# Fitting a helical minibinder to nitrite reductase

The target is an NO-forming nitrite reductase from Bacteroidota, or possibly one domain of it: MKQPLITSFCFLAMFSCQPKAEKESIANGKEVYITNCISCHQPDGQGIEGIYPSLLKSDDITRSQTERTVTLIQFGSGFEGGMKPIMLTDKEITDVINYIQNTWQNKAPFLTKTELKQF

The starting design is a minibinder of 68 residues: SEEVEAVRREVEAYAKAKQREVKELAAKYGPNDEETKREARKLNEAYQILIAIDDGEPGPREKFEALL

Predicted structure:
Amino acid sequence: MKQPLITSFCFLAMFSCQPKAEKESIANGKEVYITNCISCHQPDGQGIEGIYPSLLKSDDITRSQTERTVTLIQFGSGFEGGMKPIMLTDKEITDVINYIQNTWQNKAPFLTKTELKQF
Amino acid sequence: SEEVEAVRREVEAYAKAKQREVKELAAKYGPNDEETKREARKLNEAYQILIAIDDGEPGPREKFEALL
Repeated sequence: MKQPLITSFCFLAMFSCQPKAEKESIANGKEVYITNCISCHQPDGQGIEGIYPSLLKSDDITRSQTERTVTLIQFGSGFEGGMKPIMLTDKEITDVINYIQNTWQNKAPFLTKTELKQF
Repeated sequence: SEEVEAVRREVEAYAKAKQREVKELAAKYGPNDEETKREARKLNEAYQILIAIDDGEPGPREKFEALL
């Protein structure tokens, strides 16, 4: 008599593989953060009051907030004394945003490189 | 409200056009050129207005007019 457990195991295995790409993006983004962001924004993302703003959000992160973050990385704030542009590839920007927006207390929908290019 | 949503649409259109302009300026003159920086500041201010609308802050029309 055939056992239905094989079907259940396959179904569960397929379901548990879905978050792998998100985990890889966040892990790669952490390396980008350490290299390019941590000296100002600190390991805990809180920055330095009065100097470097906190990256931590208490509310859901909106599309406009994500787009502003992309702009700040690509072009800087445009203000004297503000954040300067950081030369990153689209993949590096995508990955570091996914790290920042899903680390500490932050939570946001996963960004894909395809979505970034449509910004 | 209808006025807030009208302002949102206007600021979104402005930001999209400004993003193209800043990309072109950065490619042509670099990200540290004064014109590129000036337009990048306007783009960031436009996103701050959209975020303020999302947060329910009053006066988005006035904020947008000040940006222009």

The site consists of a target helix, running through Ser64, Arg68, Thr71 and Phe75, and the loop after it, which carries Gly78, Phe79 and Pro85. The binder's second helix lies along this surface, its first helix meets Phe75, and the loop between them reaches Pro85.

The structures here are computed rather than measured, so every effect on binding is a prediction. Each mutant is made from the current lead, the best design so far, and compared with it. The starting design is the first lead.

## The target's Gly78 loop and Phe75

R41V+N44T changes two residues in the binder's second helix. Arg41 hydrogen-bonds to the backbone of the target's Gly78 and rests against Gly78 and Phe79, while Asn44 only grazes the target's Arg68, Leu72 and Ser77. The mutant comes out far behind in the prediction, with no reliable binding pose. A short, branched valine may fail to reach the loop, but either substitution could be responsible.

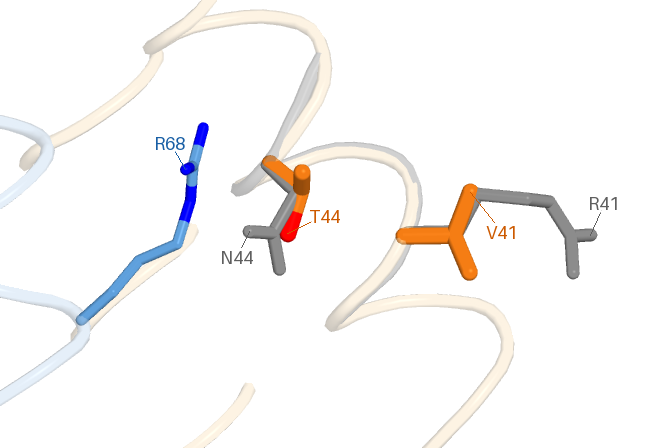
R41V+N44T near the target's Arg68, with the old binder laid onto the new pose, old side chains in gray, new ones in orange and target residues in blue. Dashes in these pictures mark polar contacts in a single prediction; the text follows the consensus of the predictions, so the two can differ.

K23M alters the binder's first helix, where Lys23 lies against the target's Phe75. The prediction puts it behind the current lead, and its placement is uncertain. Methionine usually suits an aromatic neighbor, so the original contact does not explain the loss.

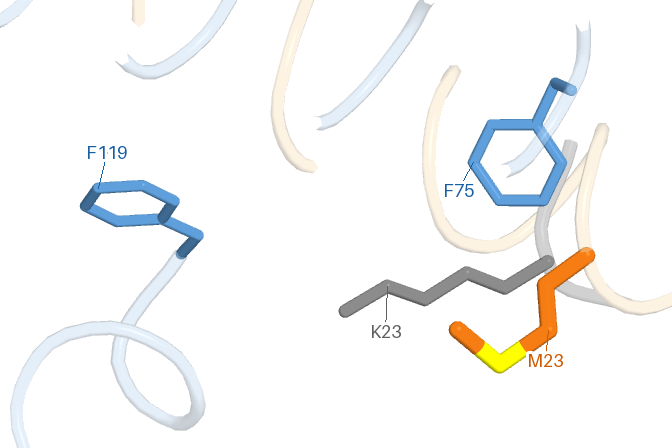
K23M beside the target's Phe75 and Phe119.

R41W puts tryptophan in place of the binder arginine that meets the target's Gly78 and Phe79. This mutant comes out about level. Trp41 still covers Gly78, though the hydrogen bond and the Phe79 contact are gone. Its broad ring may make up for them by lying against the exposed glycine backbone.

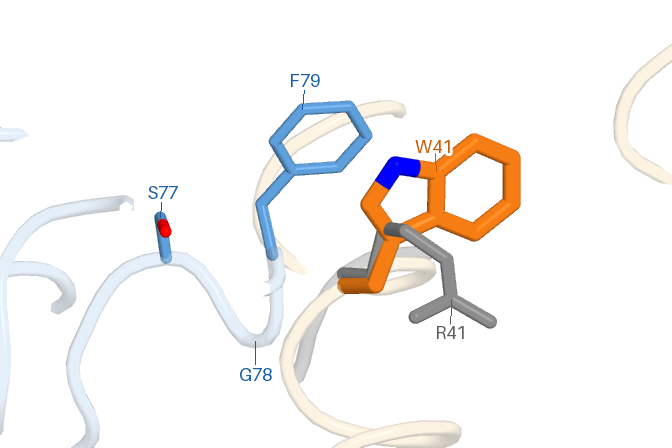
R41W with the target's Ser77, Gly78 and Phe79.

R41D+L43N replaces the same arginine along with the binder's Leu43, which sits against the target's Thr71. The pair falls far behind, and no dependable pose emerges. Aspartate shortens one side chain and reverses its charge, while asparagine makes a hydrophobic contact polar. Both are plausible costs that this mutant cannot separate.

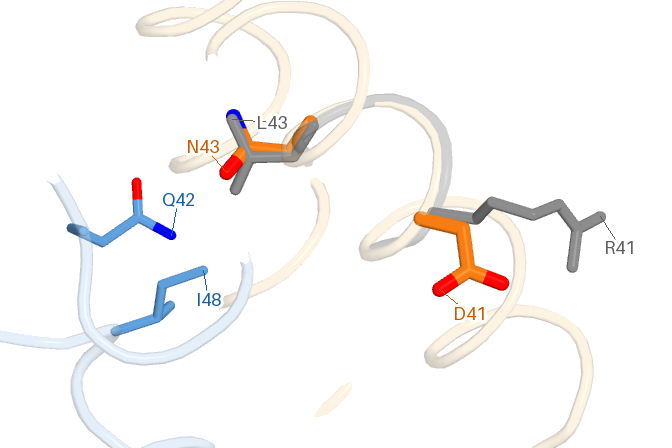
R41D+L43N, with the old binder laid onto the new pose and the target's Gln42 and Ile48 drawn.

K23F+R41A changes the binder's contacts with the target's Phe75 and Gly78 loop, respectively. In the prediction it trails the current lead by a wide margin, without a trustworthy pose. Alanine probably gives up the loop contact, although the new phenylalanine may also fit poorly.

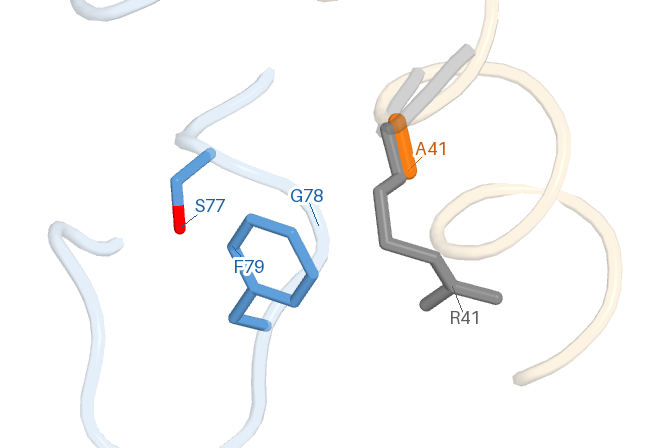
The R41A substitution with the target's Ser77, Gly78 and Phe79.

## Along the binder's second helix

D54Q sits at the far end of the second helix, where the binder's Asp54 lightly brushes the target's Thr62 and Ser64. It comes out far behind, and the binder cannot be placed with confidence. Such faint contacts do not explain so large an effect, though the short side chain or its negative charge may matter.

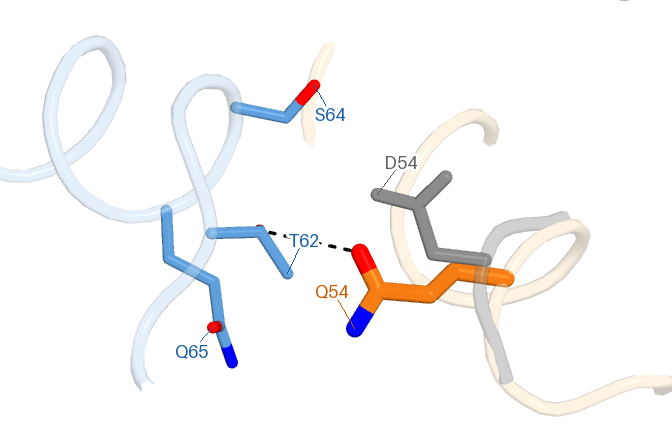
D54Q near the target's Thr62, Ser64 and Gln65.

N44L+Q48D changes the middle of that helix. The binder's Asn44 skims the target's Arg68, Leu72 and Ser77, and its Gln48 leans on Arg68. The predicted result is roughly a tie, so neither substitution is kept. Leu44 fits against the target's Thr71, Leu72 and Ser77, and Asp48 forms a salt bridge with Arg68. The binder's Gln19 also reaches the target's Phe119. These added contacts bring no net benefit, perhaps because one substitution offsets the other.

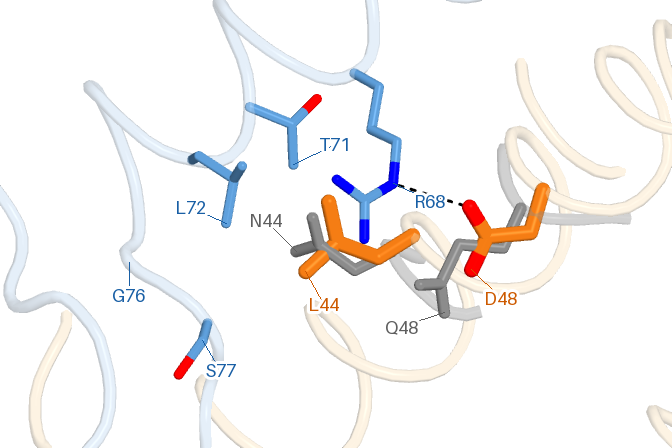
N44L+Q48D among the target's Arg68, Thr71, Leu72, Gly76 and Ser77.

R41M removes the charged tip of the binder's Arg41, the residue hydrogen-bonded to the target's Gly78. The mutant keeps pace with the current lead. Met41 loses that bond but still touches the target's Gly78 and Phe79, suggesting that a long side chain is enough in this background.

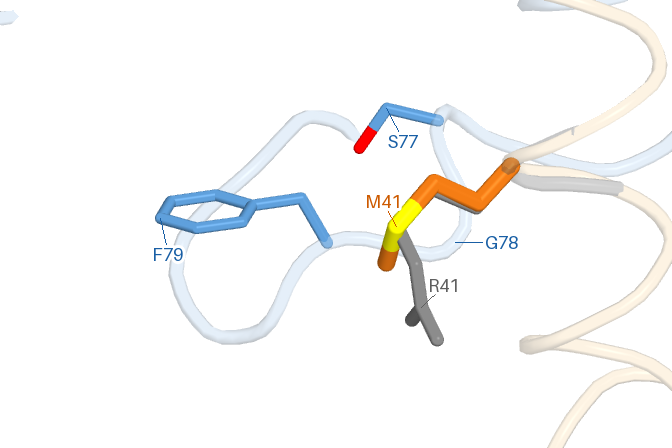
R41M beside the target's Ser77, Gly78 and Phe79.

Q48S+L50H replaces the binder's Gln48, which contacts the target's Arg68, and its Leu50, which scarcely reaches the target's Ser64. This pair comes out behind, with no convincing pose. Serine may be too short for Arg68, or histidine may be a poor substitute for the helix-favoring leucine.

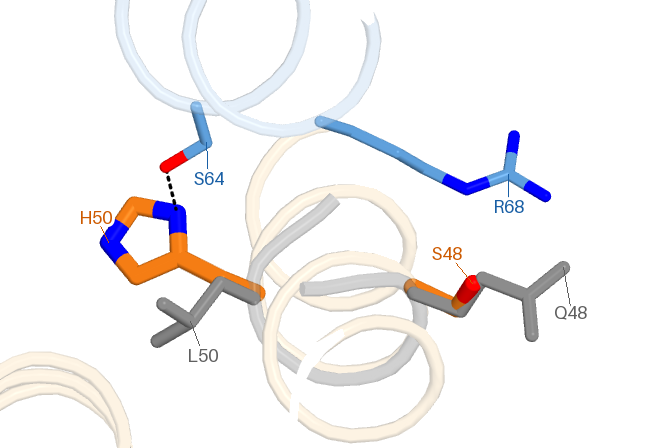
Q48S+L50H with the target's Ser64 and Arg68.

D54K reverses the charge of the binder aspartate next to the target's Thr62 and Ser64. The prediction places it far behind and leaves the pose unresolved. Neutral and positive replacements both fare badly, which hints at a preference for an acid, although both are also longer than aspartate.

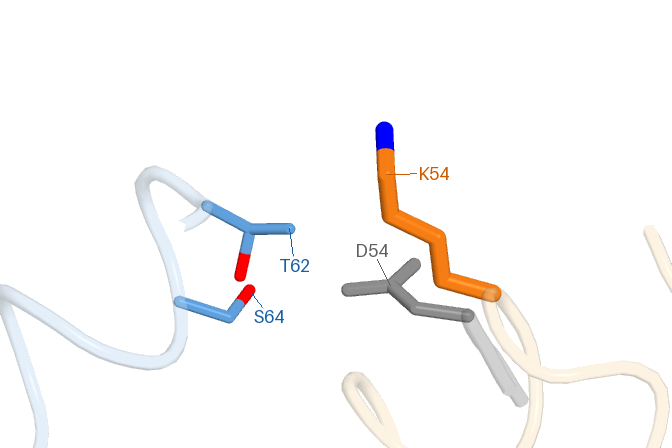
D54K near the target's Thr62 and Ser64.

Y47Q removes a binder ring that lies across the target's Glu67, Arg68 and Thr71. It comes out ahead in the prediction and becomes the current lead. Gln47 gives up Glu67, stays against Arg68 and Thr71, and adds a hydrogen bond to Thr71. A flexible amide may match this polar stretch of helix more easily than a bulky ring does.

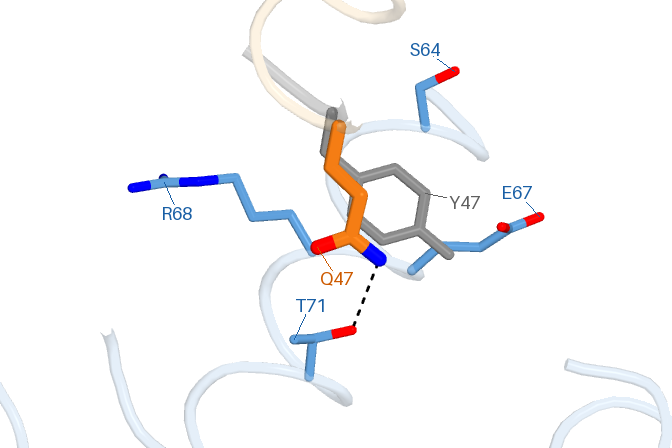
Y47Q facing the target's Ser64, Glu67, Arg68 and Thr71.

A40E adds length and charge to the binder's Ala40, which sits just within reach of the target's Phe75, Gly76, Ser77 and Gly78. The mutant lands far behind the new lead, with no reliable pose. Glutamate may crowd this turn or bring its charge too near the backbone oxygens.

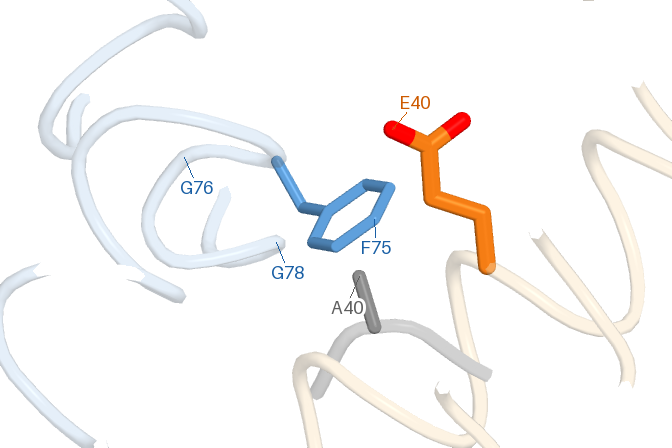
A40E beside the target's Phe75, Gly76 and Gly78.

Q47I+Q48Y replaces two binder glutamines that touch the target's Arg68, with Gln47 also hydrogen-bonding to the target's Thr71. The prediction leaves this mutant far behind and its placement in doubt. Isoleucine's side chain cannot make that hydrogen bond, and tyrosine may crowd Arg68, but their separate effects are unknown.

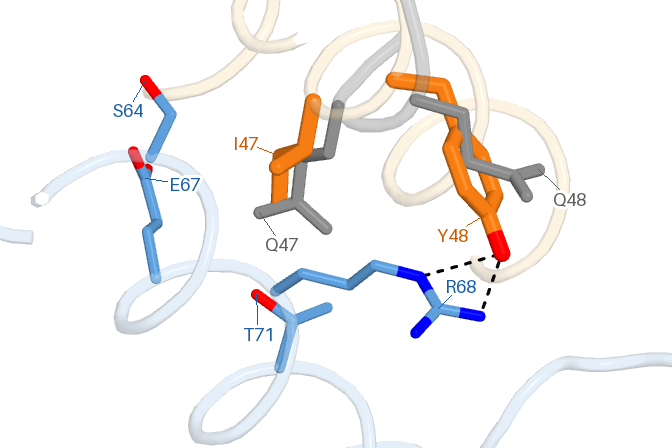
Q47I+Q48Y with the target's Ser64, Glu67, Arg68 and Thr71.

K37M+N44L makes two binder positions hydrophobic. Lys37 rests on the target's Gly78 and forms a salt bridge with its Glu80, while Asn44 has only glancing contact with the target's Arg68, Leu72 and Ser77. The mutant comes out far ahead, and both substitutions join Y47Q in the current lead.

Met37 keeps the Gly78 contact without the salt bridge. Leu44 nestles among the target's Arg68, Thr71, Leu72 and Ser77, and its backbone hydrogen-bonds to Arg68, which loses touch with the binder's Gln48. Leucine plausibly fills an underused hollow. However, N44L gives only a tie when paired with Q48D in the starting design, so the gain cannot be assigned to it alone.

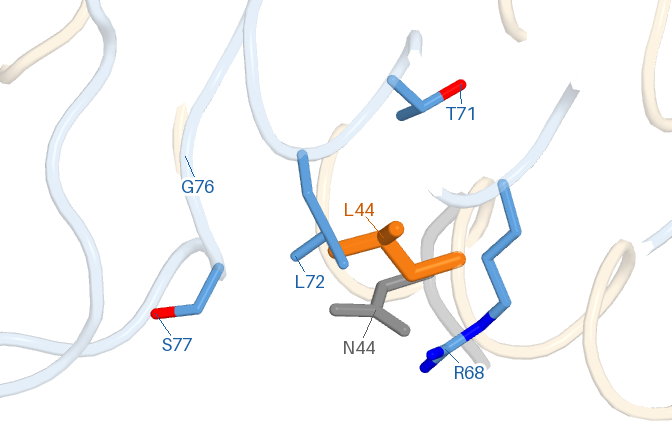
The N44L substitution among the target's Arg68, Thr71, Leu72, Gly76 and Ser77.

## The binder's loop and the target's Pro85

P31K+N32Q changes the link between the binder's first two helices. Pro31 touches the target's Pro85, and Asn32 grazes the target's Lys84 and Pro85. This pair moves ahead in the prediction and is carried forward. Lys31 hydrogen-bonds to the backbone of the target's Gln74 and lies along Gln74, Phe75 and Pro85, while Gln32 settles against Pro85. The longer side chains appear to extend the interface, though the share due to each is unknown.

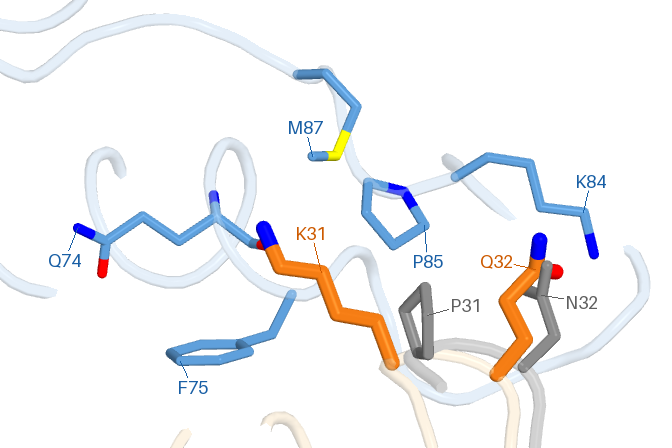
P31K+N32Q with the target's Gln74, Phe75, Lys84, Pro85 and Met87.

## Around the target's Thr71 and Gly78

Q47Y restores the starting tyrosine where the binder's Gln47 contacts the target's Arg68 and hydrogen-bonds to Thr71. It comes out far behind the current lead. Tyr47 spans the target's Glu67, Arg68 and Thr71 without that bond. The binder's Leu44 and Ile51 also lose their contacts with Arg68, including the hydrogen bond from the Leu44 backbone. The ring may push Arg68 into a position that suits this design less well.

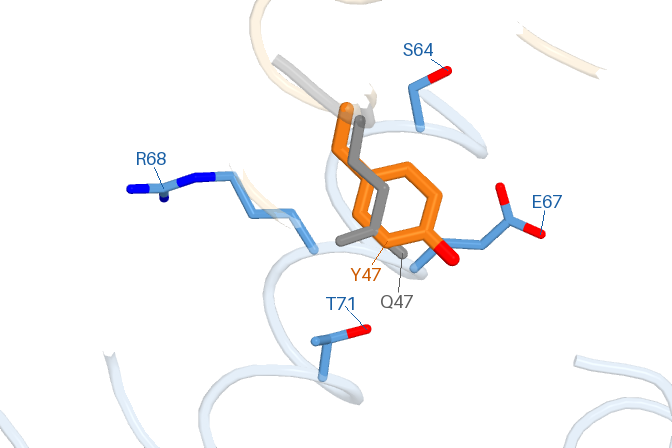
Q47Y facing the target's Ser64, Glu67, Arg68 and Thr71.

R41M is now made in the current lead, whose Arg41 still hydrogen-bonds to the target's Gly78 and touches Phe79. This time the mutant drops far behind. Met41 sits against the target's Ser77 and Gly78, and contacts shift elsewhere. The binder's Lys23 and Ala26 leave the target's Phe75, which instead meets the binder's Met37 and Ala40. Lys23 gains a hydrogen bond to the backbone of the target's Lys117, and the binder's Lys31 loses its bond to the target's Gln74. Arginine may anchor the arrangement this lead depends on, which would explain why a substitution tolerated earlier is costly here.

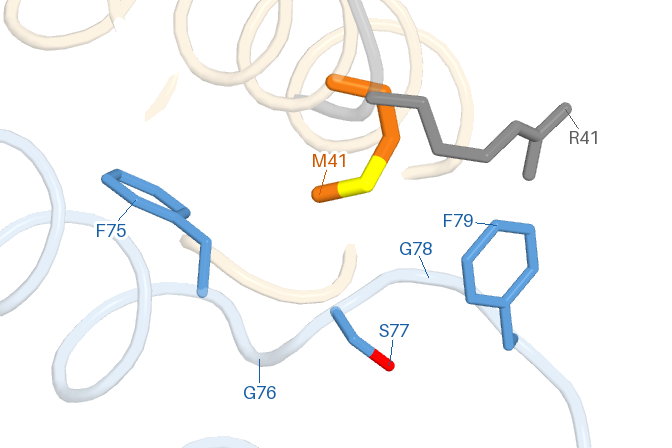
R41M with the target's Phe75, Gly76, Ser77, Gly78 and Phe79.

A40T+Q47Y changes the binder's Ala40, now just brushing the target's Phe75, and its Gln47, which meets the target's Arg68 and Thr71. The prediction has it about even, and the current lead stays. Thr40 reaches the target's Gly78, and Tyr47 again covers Glu67, Arg68 and Thr71. The binder's Leu44 and Ile51 lose the same Arg68 contacts as with Q47Y alone, but its Gln48 now touches and hydrogen-bonds to that arginine. Threonine thus offsets the cost of tyrosine, possibly through these new contacts.

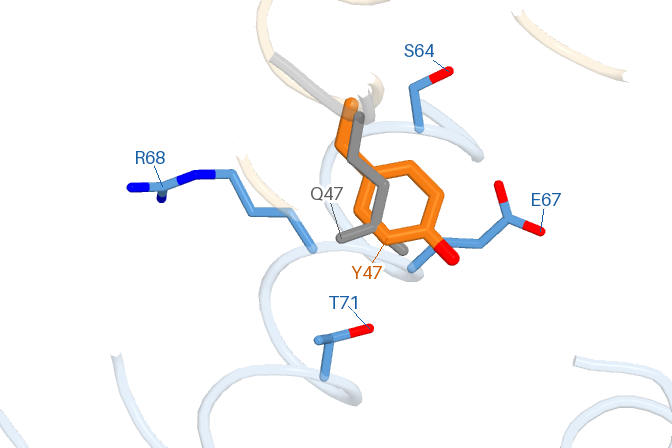
The Q47Y substitution of A40T+Q47Y with the target's Ser64, Glu67, Arg68 and Thr71.

## The whole interface

The best design is P31K+N32Q+K37M+N44L+Y47Q, which comes out far ahead of the start in the prediction and has a confidently modeled interface.

Its sequence is: SEEVEAVRREVEAYAKAKQREVKELAAKYGKQDEETMREARKLLEAQQILIAIDDGEPGPREKFEALL

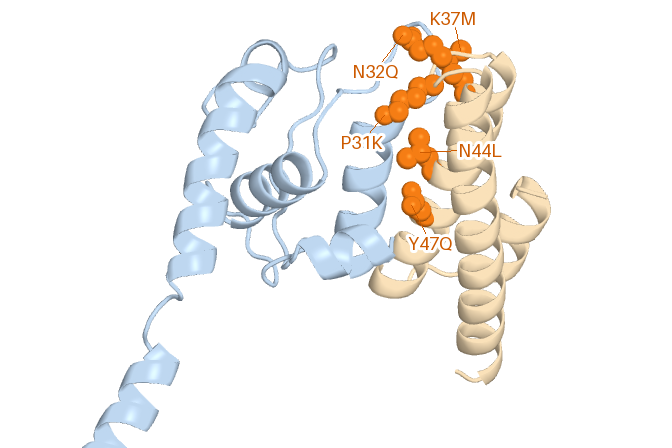
The final complex, with the target in pale blue, the binder in pale orange and side chains that differ from the start as orange spheres.

Along the target's helix, the predictions favor hydrophobic packing with well-placed polar groups. The binder's Leu43 and Leu44 cover the target's Thr71, with Leu44 also reaching Arg68, Leu72 and Ser77. Binder Gln47 hydrogen-bonds to Thr71, Ile51 lies against the target's Ser64, Gln65 and Arg68, and Asp54 hydrogen-bonds to Ser64.

Around the target's Phe75, the favored design places Val22, Lys23 and Ala26. Long side chains carry the rest of the interface: binder Lys31 and Gln32 at the target's Pro85, and binder Met37 and Arg41 at its Gly78. Lys31 and Arg41 also hydrogen-bond to the target's backbone. The evidence supports Lys31 with Gln32, and Met37 with Leu44, as pairs.

On the binder, the predictions disfavor glutamate at 40, methionine at 23, glutamine or lysine at 54, and every tested pair with a short residue at 41. Other choices depend on their surroundings. Methionine at 41 is tolerated in the starting design but not in the best one, and the best design accepts tyrosine at 47 when threonine at 40 accompanies it, but not alone.